# Shaping a minibinder against a Neptunevirus oxygenase domain

A tryptophan in a loop is the landmark of this site, which also offers tyrosines, prolines and several polar side chains. The target is a 2OG-Fe(II) oxygenase superfamily domain-containing protein from Neptunevirus, and the binder is a helical miniprotein of 94 residues.

Target sequence, possibly a single domain: MRESIWTHNVQQHHKLKKLVLKQIAEFGSNPFDKGADKICNTDYFLNKSPQEKPYAHTFFEYAYDMIDVIYNRYGISSLEITDIWFQQYVTGNTHAWHVHPQTSIGFIYFVELPDSDYSTQFYHVEQNAVIQPEVSEGQVLIFPGYYPHRSPLITSDCQKTIISGNISFNMTKSEVFDYE

Starting binder: GKTKKELVREAADSIQDVMEEFLRLSEGSDDPDAVEITYVKLMGMRGQIVWIASHNDFRLLNRTLEGVRADERIPAELKQKIVDIVDEFKRELQ

In silico complex, binder last:
């Protein structure tokens, strides 16, 4: 399988969810409402390293096998988690199209996903199409850093919570995203 | 001579300029959602240029350029600018 956007299942999601939601709540309320973006709560703009975020430590403790899969899939010798943050969305919230082009890959863990229609939308650069991968709560979406993506408008009375991050590495393989 | 990082920045900045001109030329469009998707396509291409510096795979960029050429919302002059930017980028990295 050579899909550029792929998923990883968090085996103990229900335990991880409970812990990280509690840890996220300890950050208090940090809304972001600027331009086309409205996010109920996020720590993205707090300028904290991953080491300063208890939920990040907890996430990787439970999702360590994802790191092994990443190493094997991309044929790399080392990687760095350069950023990790959470975002919580309620009715009326959205995050407009954006990219993280200086990162190798991004990931999005769906801590809470009340409806799969609220999952991340991507512009698949090589296919020239908007796609919305089929995901469920407890899964992690992994994708190339240059893929534009957005969080669609939440239209129902519910809450979505994600933990997202950026990973940098130097690949040892010449072809990672072969769709031919 | 220019470093790889300088070449990447120049190409990405040039694509950003085309993106901004595209938005100016598209003001008042009868289909602003389609304009946004074309803008996002160009955003992806710009990101891909930055990404290639770390991963050295020009085949992905060629495929994306085919999608740019086929997009009827991009004026021919801007398509030619994009082609020129990509061709120069490839030449300079060889």
């Amino acid at each position: 399988m050579r899909e550029s956007i792929w998923t990883h299942n968090v085996q103990q999601h229900h335990k991880l969810k409970k812990l990280v939601l509690k840890q996220i709540a300890e950050f208090g309320s940090n809304p972001f409402d600027k331009g086309a973006d409205k996010i109920c709560n996020t720590d993205y703009f707090l300028n904290k390293s991953p080491q300063e975020k208890p939920y990040a430590h907890t996430f990787f403790e439970y999702a360590y096998d994802m790191i092994d899969v990443i190493y094997n899939r991309y044929g790399i010798s080392s990687l760095e988690i350069t950023d990790i943050w959470f975002q919580q969305y309620v009715t009326g919230n959205t995050h407009a199209w954006h990219v993280h082009p200086q990162t190798s890959i991004g990931f999005i863990y769906f801590v809470e996903l009340p409806d799969s229609d609220y999952s991340t939308q991507f512009y698949h650069v090589e296919q020239n199409a908007v796609i919305q991968p089929e995901v469920s709560e407890g899964q992690v979406l992994i994708f190339p850093g240059y893929y534009p993506h957005r969080s669609p408008l939440i239209t129902s009375d519910c809450q979505k919570t994600i933990i997202s991050g950026n990973i940098s590495f130097n690949m040892t393989k010449s072809e990672v995203f072969d769709y031919e | 001579g220019k470093t790889k990082k300088e070449l990447v920045r120049e190409a990405a900045d040039s694509i950003q300029d085309v993106m901004e001109e595209f938005l100016r030329l598209s003001e008042g469009s009868d289909d602003p959602d389609a304009v946004e998707i074309t803008y996002v396509k160009l955003m992806g291409m710009r990101g891909q240029i930055v990404w290639i510096a770390s991963h050295n795979d020009f085949r992905l960029l060629n495929r994306t350029l085919e999608g740019v050429r086929a997009d009827e919302r991009i004026p021919a002059e801007l398509k030619q600018k994009i082609v020129d930017i990509v061709d120069e980028f490839k030449r300079e990295l060889q």

All structures and outcomes here come from computed predictions of the complex, not from measurement.

At the start, binder helix 2 supplies most of the contacts, with help from helix 3. Each candidate is made from the best design so far, the baseline, and compared with it.

## L93E

L93E is expected to improve binding, and it becomes the baseline. Neither side chain at this helix 4 position steadily touches the target. Elsewhere, packing on target Gln102 and Ser104 is lost, so the contacts do not explain the gain.

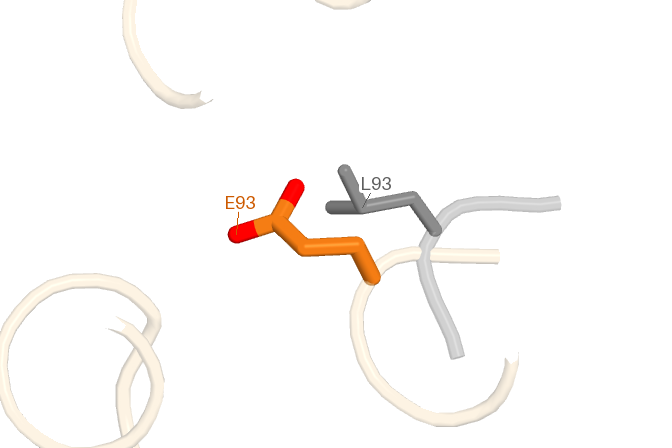
L93E has no target residue near enough to draw; close-ups show old side chains in gray, new ones in orange and target residues in blue. These views use one predicted model apiece and draw its polar contacts as dashes; the text counts only contacts that most of the models share.

## D30E and Q48L

With D30E and Q48L, the candidate is predicted to bind more weakly than the baseline. Leucine at position 48 in helix 2 still rests against target Tyr146 but cannot make glutamine's hydrogen bond to target Glu126. Loop position 30 has no lasting contact either way. Neither swap is kept.

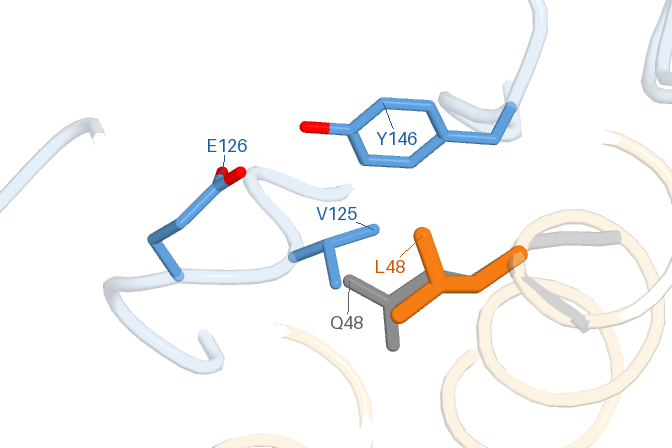
Q48L with target Val125, Glu126 and Tyr146.

## V40A, M43F and D57N

Modeling suggests that V40A, M43F and D57N together cost much affinity. The binder can no longer be placed reliably. In the baseline, its Val40 and Met43 both lie against target Trp97 and Pro148, while its loop residue Asp57 has no steady partner. Shrinking one packing residue and making the other bulkier may spoil the fit.

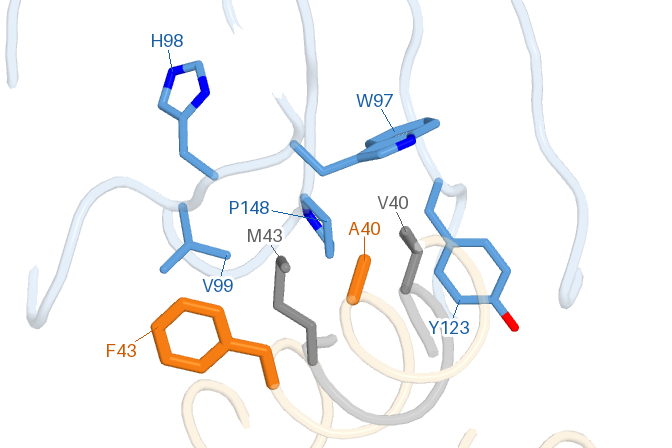
V40A and M43F with target Trp97, His98, Val99, Tyr123 and Pro148.

## K41R

Under K41R, predicted affinity goes down, and the baseline stands. Arginine in helix 2 retains lysine's packing on target Tyr123 and adds a hydrogen bond to it, which leaves the loss unexplained.

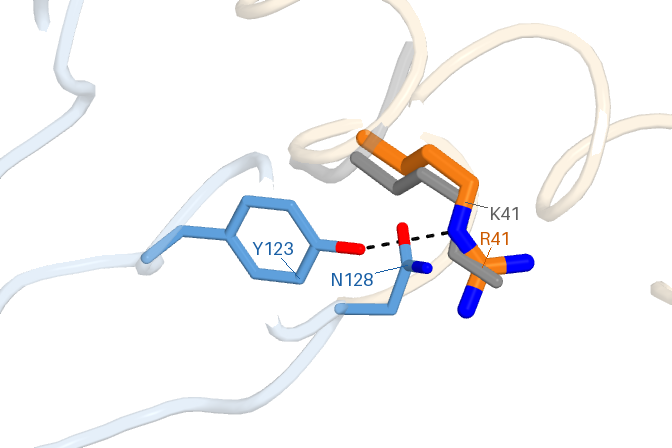
K41R with target Tyr123 and Asn128.

## M43S and G44S

The computed effect of M43S with G44S is strongly unfavorable. Binder Met43 spans target Trp97, His98, Val99 and Pro148, whereas serine only grazes Val99. Next door, Ser44 replaces glycine's glancing contacts with packing on Pro148 and a hydrogen bond to the target backbone at Tyr146. The binder shifts, and the new contacts apparently cannot make up for methionine's nonpolar reach.

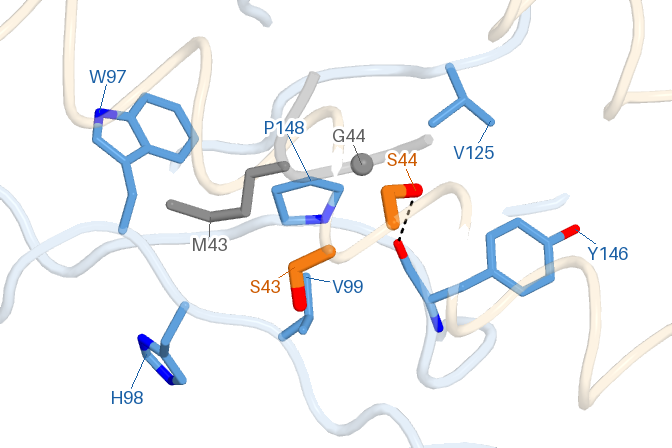
M43S and G44S with target residues including Trp97, Val99, Tyr146 and Pro148.

## N56I

Relative to the baseline, N56I is predicted to bind far worse. Neither residue makes a steady target contact. Asparagine tolerates backbone shapes that branched isoleucine resists, so strain in this binder loop is one possible cause.

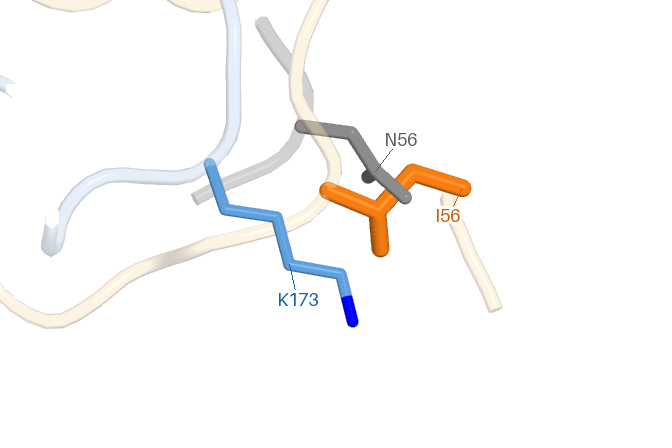
N56I with target Lys173.

## Q48L

Q48L alone is expected to weaken binding. Again, packing on target Tyr146 survives and the hydrogen bond to target Glu126 disappears. That bond seems useful in this pose, and a new salt bridge from binder Arg59 to target Asp178 does not appear to compensate.

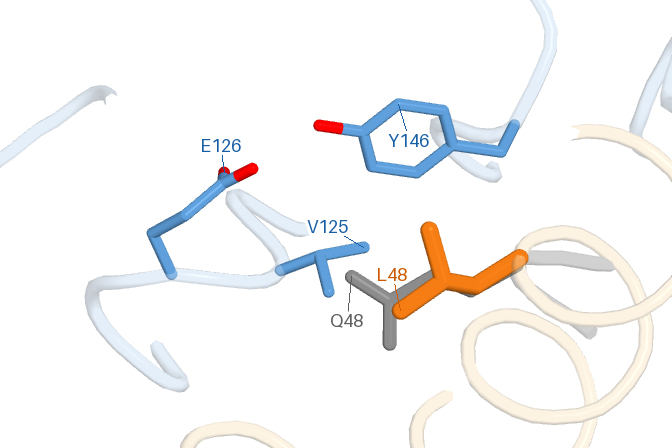
Q48L beside target Val125, Glu126 and Tyr146.

## I37M, D57V and R63K

The candidate with I37M, D57V and R63K is modeled as binding much more weakly than the baseline. Methionine extends position 37 in helix 2 from target Val130 to Trp97 and Tyr123 as well, and valine reaches target Ser174. In helix 3, Lys63 keeps arginine's hydrogen bond to the target backbone at Tyr179 but leaves target Glu126, as does the hydrogen bond from binder Gln48. Those losses may matter, though no swap can be singled out.

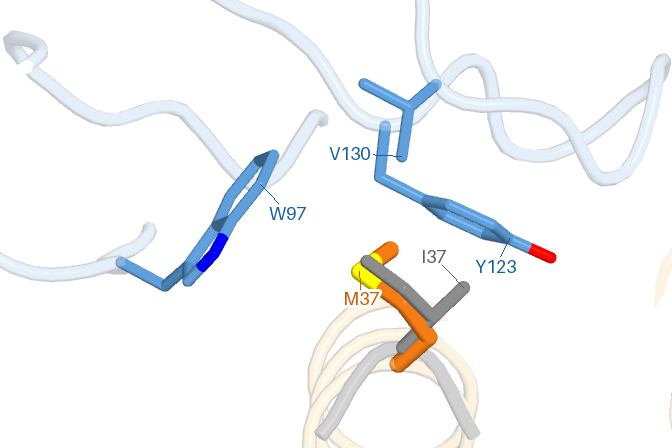
I37M with target Trp97, Tyr123 and Val130.

## E36L, M43Y and D57Y

Modeling suggests a large loss of affinity upon E36L, M43Y and D57Y. No dependable bound arrangement emerges. Binder Glu36 and Met43 both touch target Trp97 in the baseline, while Asp57 has no steady contact. As with phenylalanine, a rigid ring at position 43 may fit poorly, but neither aromatic swap is tested alone.

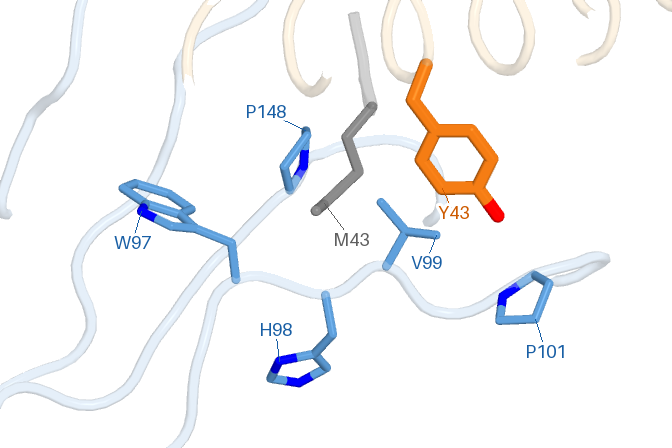
M43Y with target Trp97, His98, Val99, Pro101 and Pro148.

## K41R, I52S and G67L

Under K41R, I52S and G67L, predicted affinity goes up, and all three enter the baseline. Leu67 in helix 3 packs against target Asn128, which glycine only brushes. Binder Arg41 hydrogen-bonds to target Tyr123 and Asn128, while position 52 in helix 2 remains without steady contact.

The pose shifts too. Binder Glu36 gains a hydrogen bond to target Trp97 and a salt bridge to Arg150, and binder Asp57 hydrogen-bonds to target Tyr179. Binder Gln48 and Trp51 lose their hydrogen bonds. Since K41R alone is unfavorable, the gain probably depends on at least one of its companions.

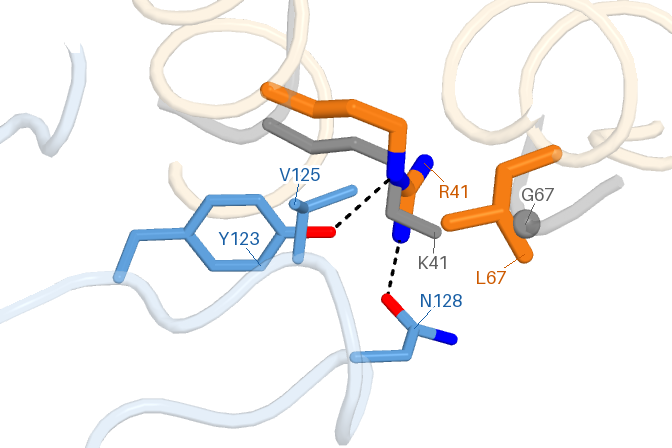
K41R and G67L with target Tyr123, Val125 and Asn128.

## M43Q and R59V

The predicted effect of M43Q with R59V is strongly unfavorable. Of methionine's target partners, the more polar glutamine retains only Val99. In helix 3, short valine loses arginine's packing on target Tyr179 and its hydrogen bond to the backbone of target Ser174. Either loss could contribute.

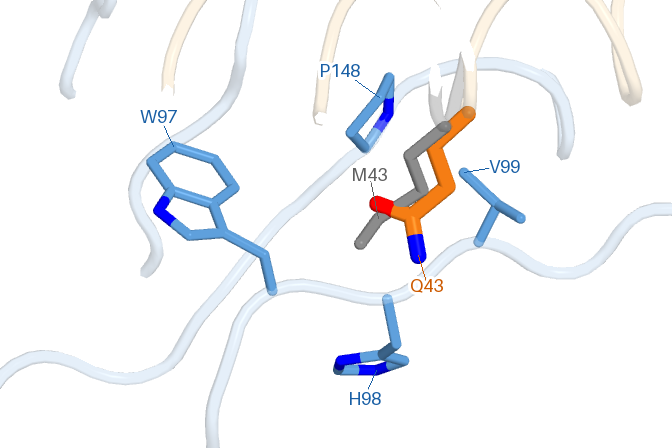
M43Q with target Trp97, His98, Val99 and Pro148.

## V50L and L67R

Relative to the baseline, V50L with L67R is expected to bind worse. Leu50 in helix 2 keeps target Pro101 but loses Gln102. Binder Arg67 still meets target Asn128 and adds hydrogen bonds to the backbone of Val125 and Glu126. These may not repay the cost of partly burying a charge, or the larger residue at 50 may be responsible.

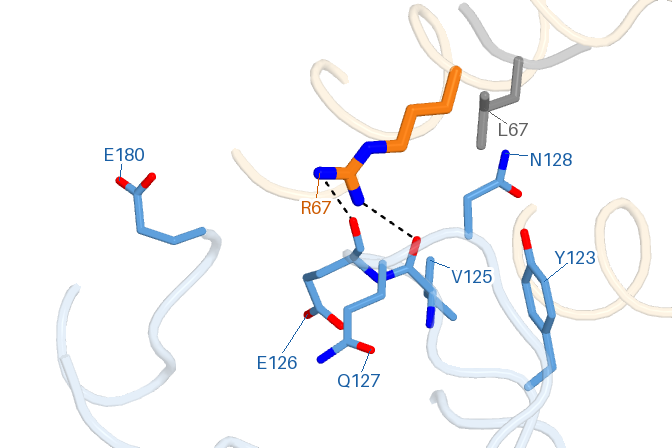
L67R with target residues including Val125, Glu126 and Asn128.

## L67G

L67G is expected to weaken binding greatly. Glycine gives up the packing on target Asn128, and binder Asp57 loses its hydrogen bond to target Tyr179. This reversal isolates Leu67 as important to the baseline, probably through packing and perhaps by steadying helix 3.

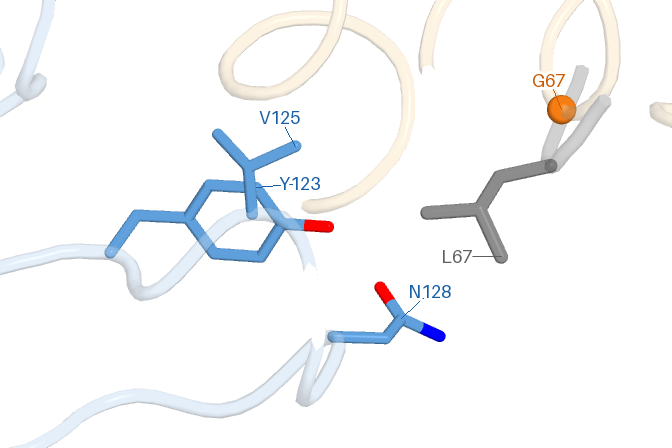
L67G with target Tyr123, Val125 and Asn128.

## R41K, V50D and W51Y

With R41K, V50D and W51Y, the candidate is predicted to bind more weakly than the baseline. Lysine keeps the hydrogen bond to target Asn128 but not that to Tyr123. Aspartate trades packing on target Pro101 for a hydrogen bond to the backbone of Gln102. Tyrosine, smaller than tryptophan, holds target Tyr146 and Phe177 but misses Met171. Reduced nonpolar coverage by helix 2 is a plausible cause.

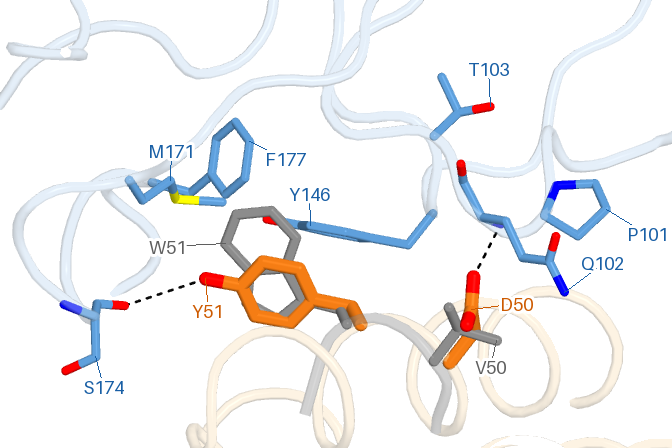
V50D and W51Y with target residues including Pro101, Gln102, Tyr146, Met171 and Phe177.

## D33E, I37K and R41K

Modeling suggests that the binder loses affinity upon D33E, I37K and R41K, all in helix 2. Position 33 has no steady contact either way. Lys37 replaces isoleucine's faint contacts with packing on target Asn128 and a hydrogen bond to its backbone. Binder Lys41 still lies against target Tyr123 but lacks arginine's hydrogen bonds, which may explain the decline.

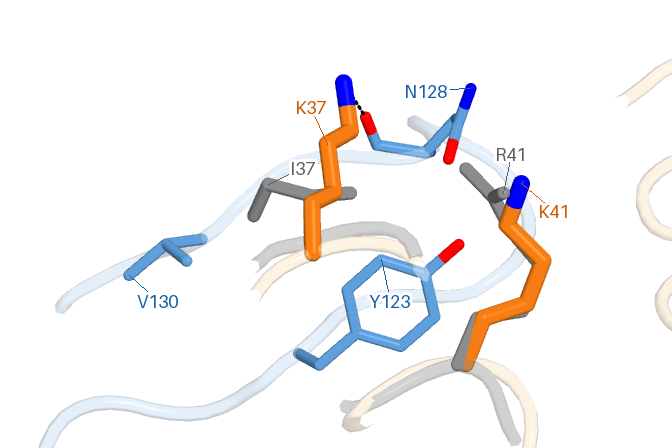
I37K and R41K with target Tyr123, Asn128 and Val130.

## L7R and Q48A

Under L7R and Q48A, predicted affinity rises sharply, and both swaps are kept. Position 7 in helix 1 has no steady target contact before or after. Binder Gln48, already without its hydrogen bond in this pose, merely skims target Val125 and Tyr146, and alanine makes no lasting contact. Meanwhile, binder Trp51 gains packing on target Pro101, Ser104 and Gly145. A smaller residue at 48 may let the tryptophan settle in, but the swaps are not tested separately.

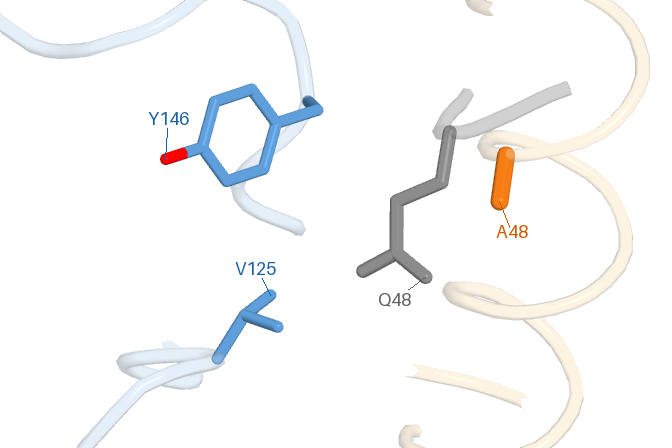
Q48A with target Val125 and Tyr146.

## The resulting design

The best design carries L7R, K41R, Q48A, I52S, G67L and L93E. It is predicted to bind far better than the start, with a confidently modeled interface.

Final binder: GKTKKERVREAADSIQDVMEEFLRLSEGSDDPDAVEITYVRLMGMRGAIVWSASHNDFRLLNRTLELVRADERIPAELKQKIVDIVDEFKREEQ

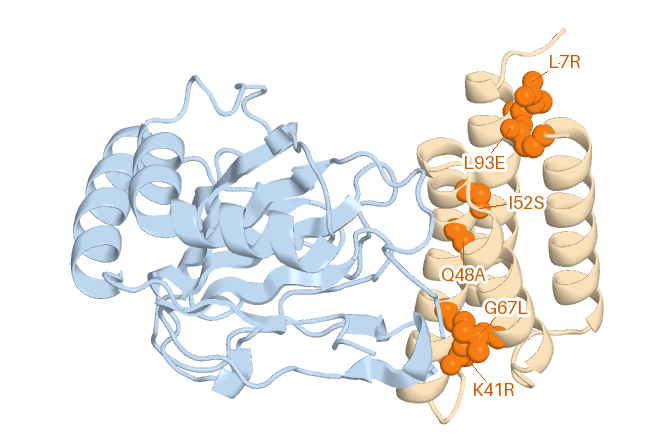
The final complex, with the target pale blue, the binder pale orange and side chains that differ from the start as orange spheres.

## What this target wants

The predictions favor a nonpolar ridge on binder helix 2. Val40 and flexible Met43 cover target Trp97 and Pro148, binder Val50 meets target Pro101 and Gln102, and the broad ring of binder Trp51 spans target Tyr146, Met171 and Phe177. On helix 3, leucine at 67 is strongly preferred to glycine against target Val125 and Asn128.

Polar binder residues complete the favored interface: Glu36 pairs with target Arg150, Arg41 with target Tyr123 and Asn128, and Asp57 and Arg59 with the target loop around Tyr179. Context matters, since arginine at 41 is unfavorable alone in the earlier pose. Likewise, glutamine at 48 beats leucine while it bonds to target Glu126, yet the best design has alanine.

The predictions argue against isoleucine at binder position 56. They also discourage aromatic or polar replacements for binder Met43, although that evidence comes entirely from combined swaps.